# Nanobody mutations against a 3-hydroxyacyl-CoA dehydrogenase domain

The target is a Pseudomonadota protein containing a 3-hydroxyacyl-CoA dehydrogenase C-terminal domain. Its site is mostly helical, with adjoining loops, and presents both nonpolar and charged side chains.

Target: MVVDSSAEALEIATKACKDAGKVPIQVKDVVGFAVNRMLFALWNEALRLVEEGACTPEDIDVGCKLGLGHPVGPFELMDLTSNTLNLQVGKILEDAYGDRFHPRPILKQVVAAGRAGRKVGRGWYKYDK

Starting nanobody: QVQLQESGGGLVQAGGSLRLSCTYSGQTDDIFLMGWFRQAPGKERETVATISFILDGTQYADAVKGRFTISRDNAKDTVYLEMNSLKPEDTAVYYCASQPPEEMFFDRYNWGQGTQVTVSS

Folding the sequences together gives this model.
């Protein structure tokens, strides 16, 4: 039962169900989770660009910072939150909202290679210690 | 873990000002966001203001916009909440909170002990 190894994954699934549901939600609570959902849509498009060979992760991170004014690029942020967790959250979003959230093969490959992110020293980038 | 120490609460007259302080220690390079939350008797805890250490932004509840300011002093490992033009409805226990990057998807925080702010008419 590897799927249920984290209470955190269950918490995300519960929140996603509430957002897809039927109850009036305070704007601030919805905005916080809605921003996370929009973030994953952006990440999936960034991952598609890398899969296509159109851009490197570094090119996209620089582009988001300089072109969109983001303080941190998507691949830098994926490495901060953990690609293992990013994959789990992506699957939960796919289950709730459909195929547009299907985790990209390149993210699955990075996780299978043990490239979980900054805390393990490698993700999309290499890190000291 | 990040440890939080709050100070600065008290009793103040309506229209007055207070500054809350939250000193953080421990694994301080593992902070994505810090914030101030409050809970009035019989009400749910609500967000007052947040400051992102990674995304370089601040957010405020509508009820406090223009009156409260959250700020960070990296040299002192301290986050402040400047509260001006205080109203009786600002009366609550105020909590400092921190969140590491992997928790950004969750409503899960490391909480301080809370400090009482009481605004009298």
């Amino acid at each position: 039962m590897v799927v249920d190894s984290s209470a955190e994954a269950l918490e995300i699934a519960t929140k996603a169900c509430k957002d897809a549901g039927k109850v009036p939600i305070q704007v601030k609570d919805v905005v916080g989770f809605a921003v996370n959902r929009m973030l994953f849509a952006l990440w999936n498009e960034a991952l598609r660009l890398v899969e296509e060979g159109a851009c490197t992760p570094e090119d996209i991170d620089v582009g988001c910072k300089l072109g969109l004014g983001h303080p941190v690029g998507p691949f830098e942020l994926m490495d901060l939150t953990s690609n293992t967790l990013n994959l789990q959250v992506g699957k939960i979003l796919e289950d709730a909202y459909g195929d547009r959230f299907h985790p990209r093969p390149i993210l699955k490959q990075v996780v299978a290679a043990g490239r979980a992110g900054r805390k393990v020293g490698r993700g999309w980038y290499k890190y000291d210690k | 873990q990040v440890q939080l120490q709050e100070s600065g609460g008290g009793l103040v007259q309506a229209g007055g000002s207070l500054r809350l302080s939250c000193t953080y220690s421990g694994q301080t390079d593992d902070i994505f966001l810090m914030g101030w939350f409050r809970q009035a008797p019989g009400k749910e805890r609500e967000t007052v203001a947040t400051i992102s250490f990674i995304l370089d932004g601040t957010q405020y509840a509508d009820a406090v916009k223009g009156r409260f300011t959250i700020s960070r002093d990296n040299a002192k490992d301290t986050v402040y909440l400047e509260m001006n033009s205080l109203k009786p409805e600002d009366t609550a226990v105020y909590y400092c909170a921190s969140q590491p990057p992997e928790e950004m998807f969750f409503d899960r925080y490391n909480w301080g002990q809370g400090t009482q702010v009481t605004v009298s008419s």

All structures and binding outcomes here are computed, not measured. Numbering is sequential along each chain rather than by an antibody scheme, and residues belong to the binder unless labelled as the target's. Each round mutates the parent, the best design so far.

## Round 1

D30->Q, E102->T and F105->L bring a large predicted decline in affinity. In the parent, D30 (CDR1) and E102 (CDR3) form salt bridges with target K119, while F105 (CDR3) sits among target N36, F40, W43, T81, L85 and V89. The variant has no reliable pose, possibly because it loses both charge pairing and aromatic bulk.

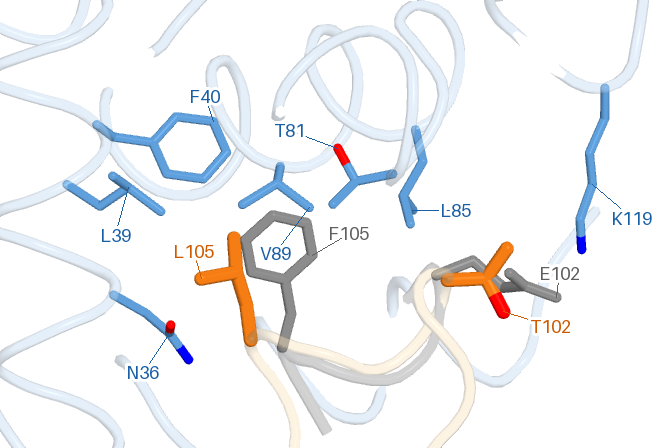
F105->L and E102->T overlaid on the parent pose near target F40, L85 and K119, with old side chains gray, new ones orange and target residues blue. Each close-up shows one of several predicted models, with close polar atoms joined by dashes; the text follows the consensus of the predictions, so the two can differ.

## Round 2

The CDR3 variant F106->I, R108->K is predicted to bind less favorably than the parent. F106 originally touches target I12 and L85, and R108 pairs with target E8. Nonpolar character and charge are conserved, so shape may matter, but the variant's placement is too uncertain to tell.

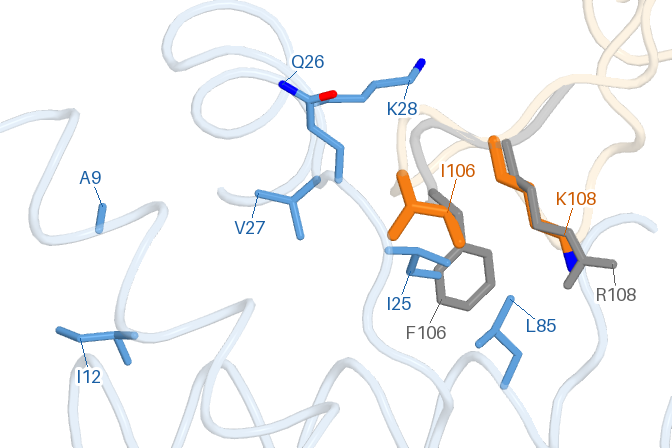
F106->I and R108->K near target I12, I25 and L85.

## Round 3

The F105->Q, R108->H form is predicted to perform far worse than the parent. Glutamine is polar for the largely hydrophobic F105 pocket, and mostly neutral histidine is a poor partner for target E8. Either could contribute, though no dependable pose emerges.

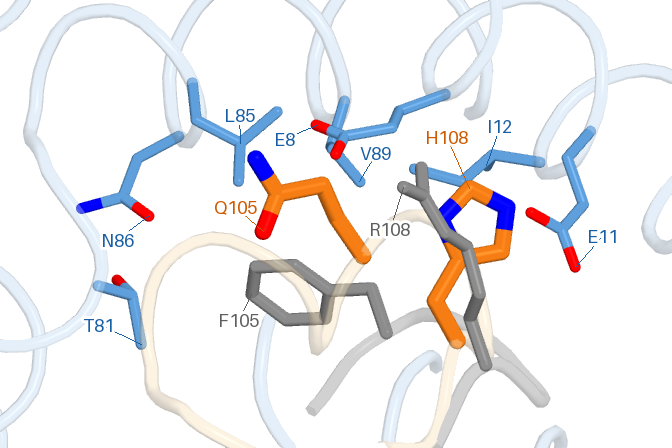
F105->Q and R108->H overlaid on the parent pose near target E8, L85 and V89.

## Round 4

L55->S, E103->Y and N110->I improve predicted affinity, and the variant becomes the parent. In CDR2, L55 touches target P71 and V72, whereas serine keeps only P71. CDR3 positions 103 and 110 make no persistent contact before or after. The pose shifts, and the contacts do not explain the gain.

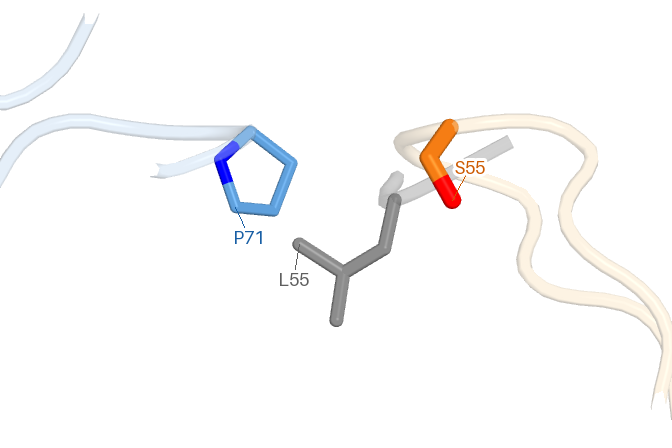
L55->S beside target P71, with the old binder overlaid on the new pose.

## Round 5

The CDR3 variant M104->H, F106->Y is computed to bind far less favorably. The parent's M104 rests on target T81, and F106 on target I12 and A13. Both replacements add polarity that may suit these packing roles poorly, but the variant cannot be placed reliably.

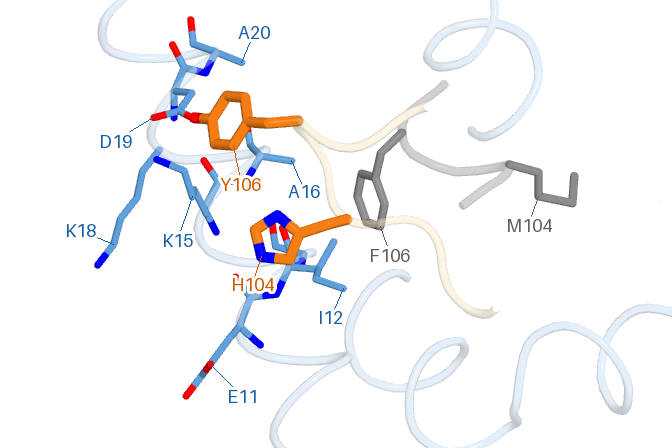
M104->H and F106->Y overlaid on the parent pose near target I12, A13 and A16.

## Round 6

The S52->L, R108->L form is predicted to outperform the parent and replaces it. Neither original residue holds a stable contact in the parent. Now L52 (CDR2) reaches target P71, and L108 meets target P24, Q26 and V27, suggesting useful nonpolar burial.

The pose also moves: F32 gains target L77 and L80, and Y103 gains target C17, while M104 leaves target T81 and F106 leaves target I12.

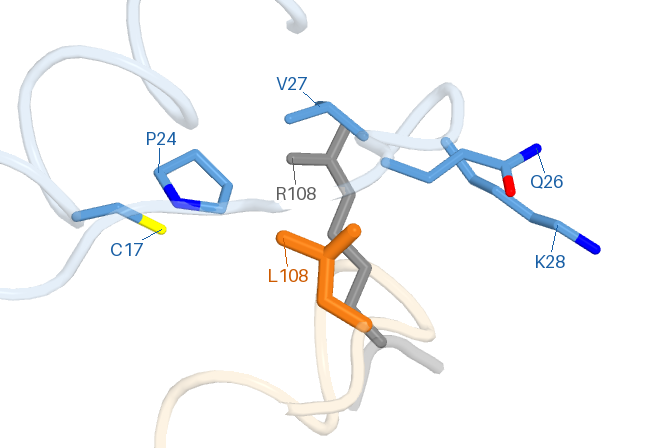
R108->L near target P24, Q26 and V27, with the old binder overlaid on the new pose.

## Round 7

Y103->E, F106->L and L108->K sharply lower predicted affinity. In the parent, Y103 touches target C17 and K22, F106 touches target A13, V30 and L85, and L108 covers target P24, Q26 and V27. Adding two charges and removing two rings plausibly disrupts this packing, although the resulting pose is uncertain.

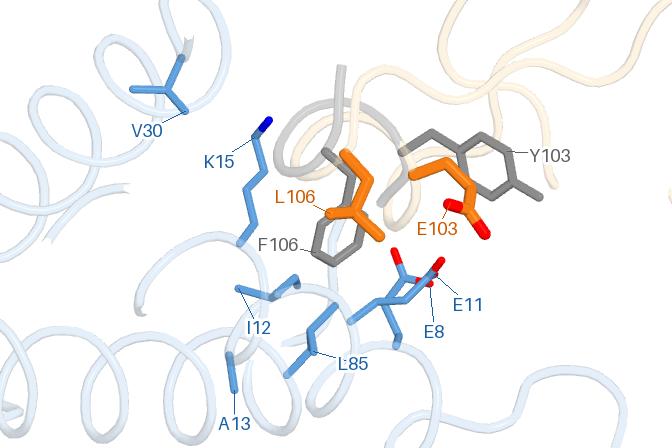
F106->L and Y103->E near target A13, V30 and L85.

## Round 8

The Y103->E, D107->N variant is expected to bind far less favorably. E103 forms a salt bridge with target K22 but loses target C17. In CDR3, position 107 trades packing on target F33 for a hydrogen bond to target D29. The binder shifts, bringing F37 and Y109 onto target I25 and taking F106 off target V30. The new contacts apparently fail to replace the old packing.

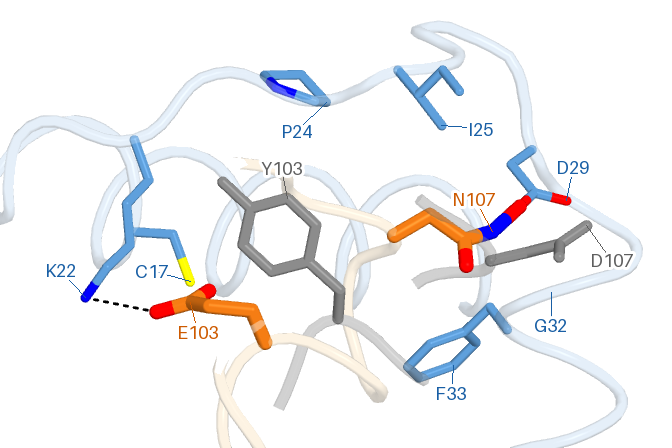
Y103->E and D107->N near target C17, K22, D29 and F33.

## Round 9

The L52->W, D107->A form is predicted to perform far worse. Tryptophan, perhaps too bulky, loses the leucine's contact with target P71. A107 leaves target F33 and forms a backbone-to-backbone hydrogen bond with target V27. In the altered pose, F106 loses target V30, and the backbone hydrogen bond to target N36 passes from F105 to M104.

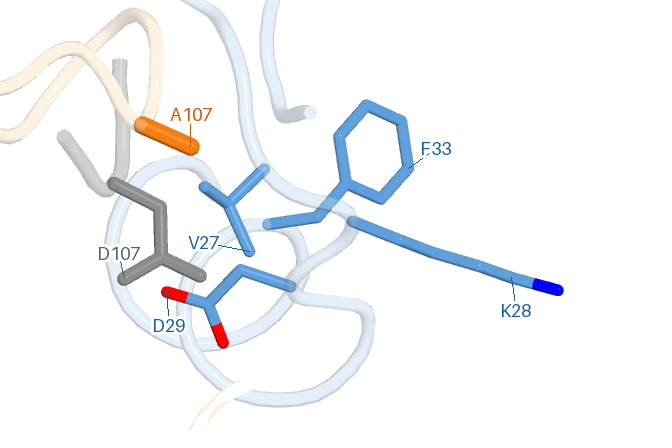
D107->A near target V27, D29 and F33.

## Round 10

F32->L and G57->S raise predicted affinity and are carried forward. In CDR1, L32 only grazes target L77 and L80, against which F32 packs. In CDR2, S57 brushes target P71, where glycine has no lasting contact. Y103 also loses target C17, so the contacts offer no clear reason for the improvement.

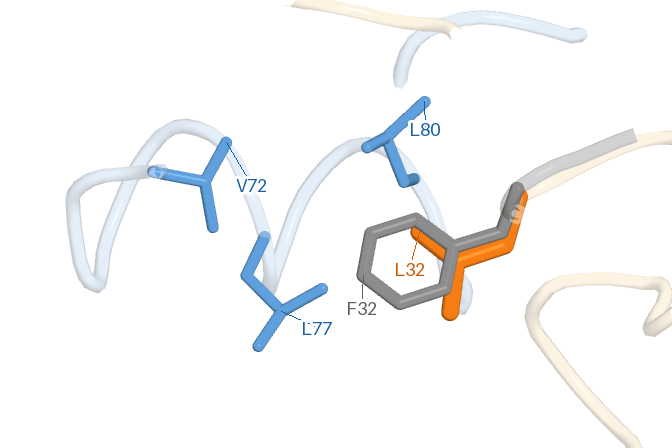
F32->L near target V72, L77 and L80.

## Round 11

The CDR3 variant P101->Y, D107->G is predicted to bind far less favorably. Tyrosine keeps the proline's contacts with target L80 and T81 and adds L77, but G107 loses target F33. The pose changes, separating L52 from target P71 and F106 from target I25 and V30. Greater loop flexibility may contribute.

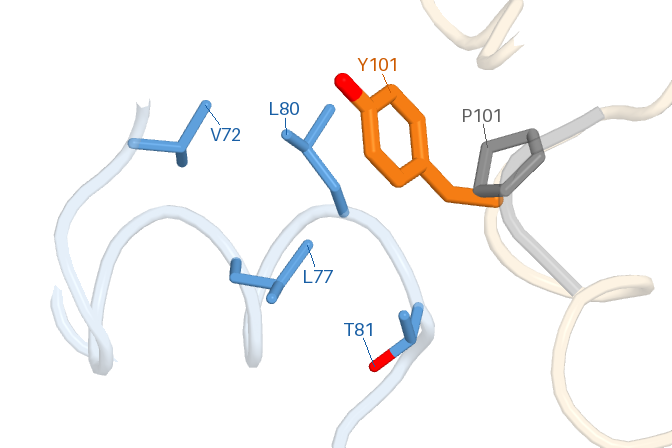
P101->Y near target L77, L80 and T81.

## Round 12

The D30->K, P101->S form is predicted to fall far below the parent. Lysine replaces the salt bridge to target K119 with a like charge, and serine removes the rigid ring lying on target L80 and T81. Both are plausible liabilities, but the variant has no trustworthy pose.

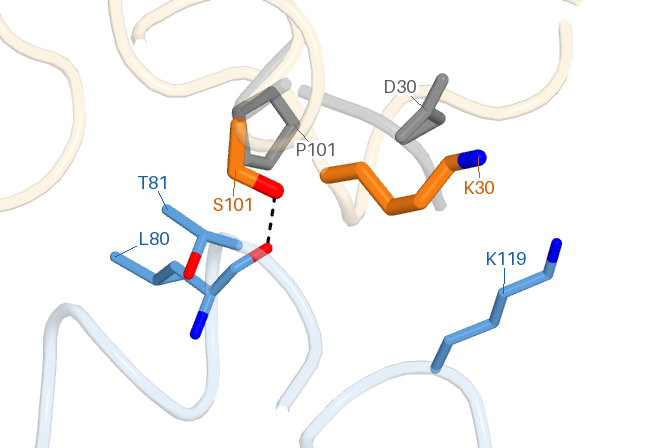
P101->S and D30->K near target L80, T81 and K119.

## Round 13

Y103->F and M104->V lower predicted affinity. The parent's Y103 packs against target A16 and hydrogen-bonds to its backbone, whereas F103, lacking the hydroxyl, holds neither contact. The shorter V104 leaves target L77 and only skims target F33, N36 and L39. New contacts from L32 to target L77 and F105 to target L39 seem insufficient to compensate.

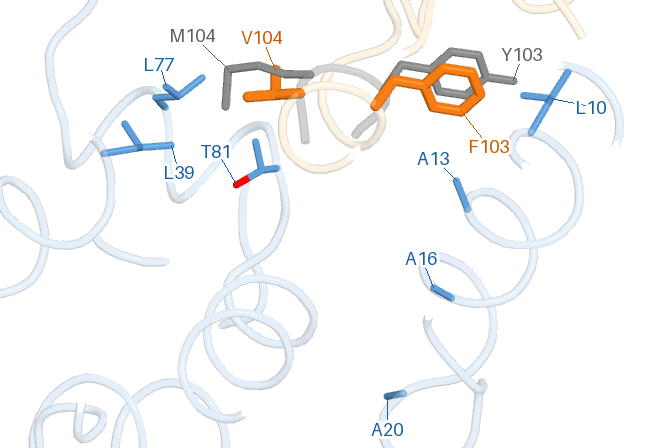
M104->V and Y103->F near target A16, L39 and L77.

## Round 14

The D30->I, F106->S variant is computed to bind far less favorably and has no reliable placement. Isoleucine cannot form the salt bridge to target K119. Serine is probably too small and polar for the patch that F106 covers at target A13, I25 and V30.

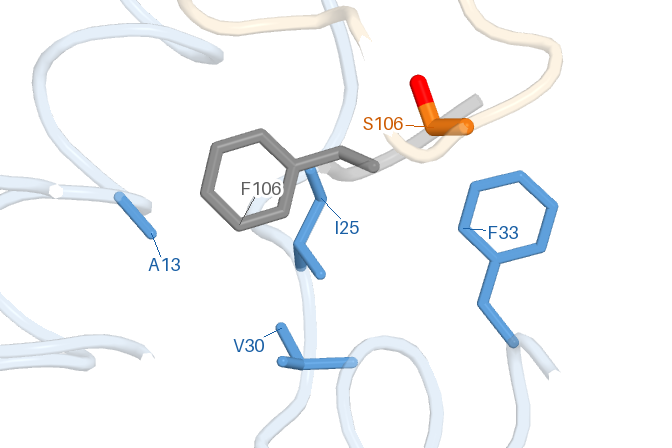
F106->S overlaid on the parent pose near target A13, I25 and V30.

## Round 15

The M104->L, F105->Y form is predicted to perform far worse. L104 still touches target L77, and Y105 retains the phenylalanine's contacts while adding hydrogen bonds to target T81 and N86. The contacts do not account for the loss. Burying a hydroxyl may cost more than those bonds return, but the leucine could also be responsible.

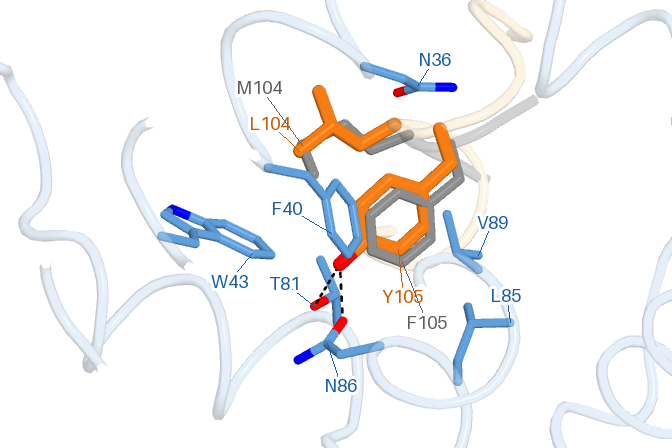
F105->Y and M104->L near target F40, W43, T81 and N86.

## Round 16

D30->Q, S57->K and D107->M produce a large drop in predicted affinity. Q30 touches target K119 without the salt bridge, K57 loses the light contact with target P71, and M107 lies on target G32 instead of F33. F106 loses target I25 and V30, suggesting that position 107 helps to seat its neighbor.

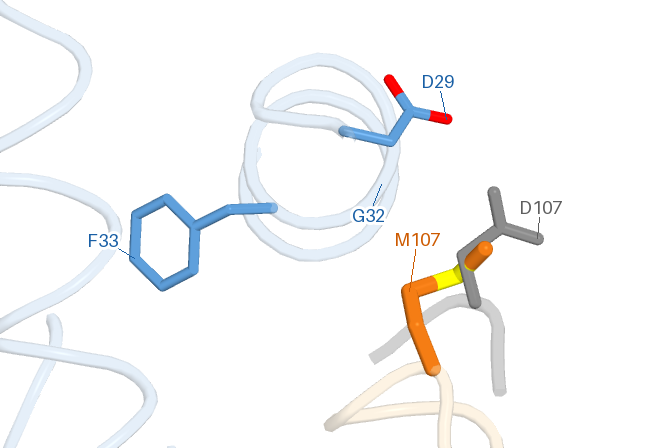
D107->M near target D29, G32 and F33.

## Round 17

The T28->I, D29->P, L52->I variant is predicted to bind more favorably and is retained. CDR1 positions 28 and 29 previously hold no stable contact. Now I28 meets target R118, and P29 meets target R118 and K119, probably along their nonpolar stems. I52 keeps target P71, and L32 settles against target L77. D30 loses its salt bridge to target K119, so that pairing appears dispensable here.

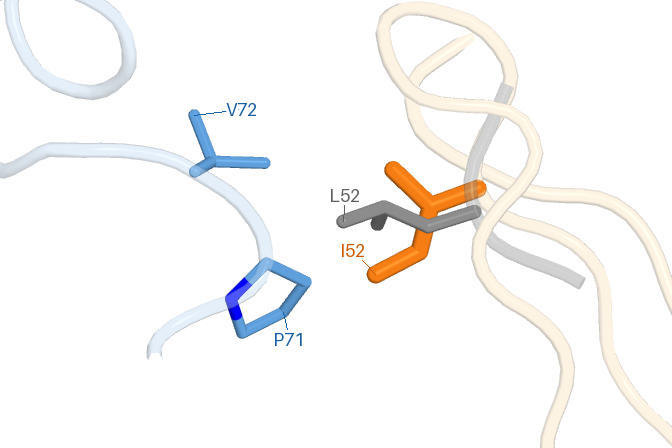
L52->I near target P71 and V72.

## Final design

The round 17 variant is the best overall, with a confidently modelled interface and far better predicted binding than the start. It carries T28->I, D29->P, F32->L, S52->I, L55->S, G57->S, E103->Y, R108->L and N110->I.

Final nanobody: QVQLQESGGGLVQAGGSLRLSCTYSGQIPDILLMGWFRQAPGKERETVATIIFISDSTQYADAVKGRFTISRDNAKDTVYLEMNSLKPEDTAVYYCASQPPEYMFFDLYIWGQGTQVTVSS

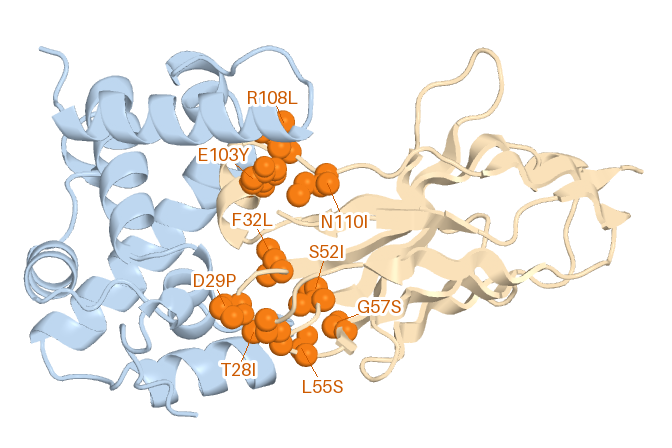
The final complex, with the target pale blue, the binder pale orange and side chains that differ from the start as orange spheres.

## What the predictions favor

Every round combines mutations, so individual preferences are inferences. The predictions favor a largely hydrophobic CDR3 centered on two phenylalanines. F105 fills the pocket of target F40, W43, T81, L85 and V89, with a backbone hydrogen bond to target N36. F106 covers target I12, A13, I25 and V30.

Around them, the favored residues are rigid P101 on target L80 and T81, acidic E102 at target K119, and Y103 hydrogen-bonding to the backbone of target A16. Flexible, nonpolar M104 lies on target L77, D107 on target F33, and aliphatic L108 on target I25.

In the other loops, the models favor nonpolar residues of moderate size: I28 and P29 at target R118 and K119, L32 at target L77, and I52 and I54 at target P71 and V72. Small, polar S55 hydrogen-bonds to the backbone of target P71.

The predictions discourage replacing F105, F106 or D107, even conservatively. Every D107 variant fares poorly and loses the contact between F106 and target V30. Tryptophan at 52, lysine at 108 and substitutions at 30, 101 or 104 also appear only in poorer designs. An added hydrogen bond or salt bridge is not, by itself, a sign of better predicted binding.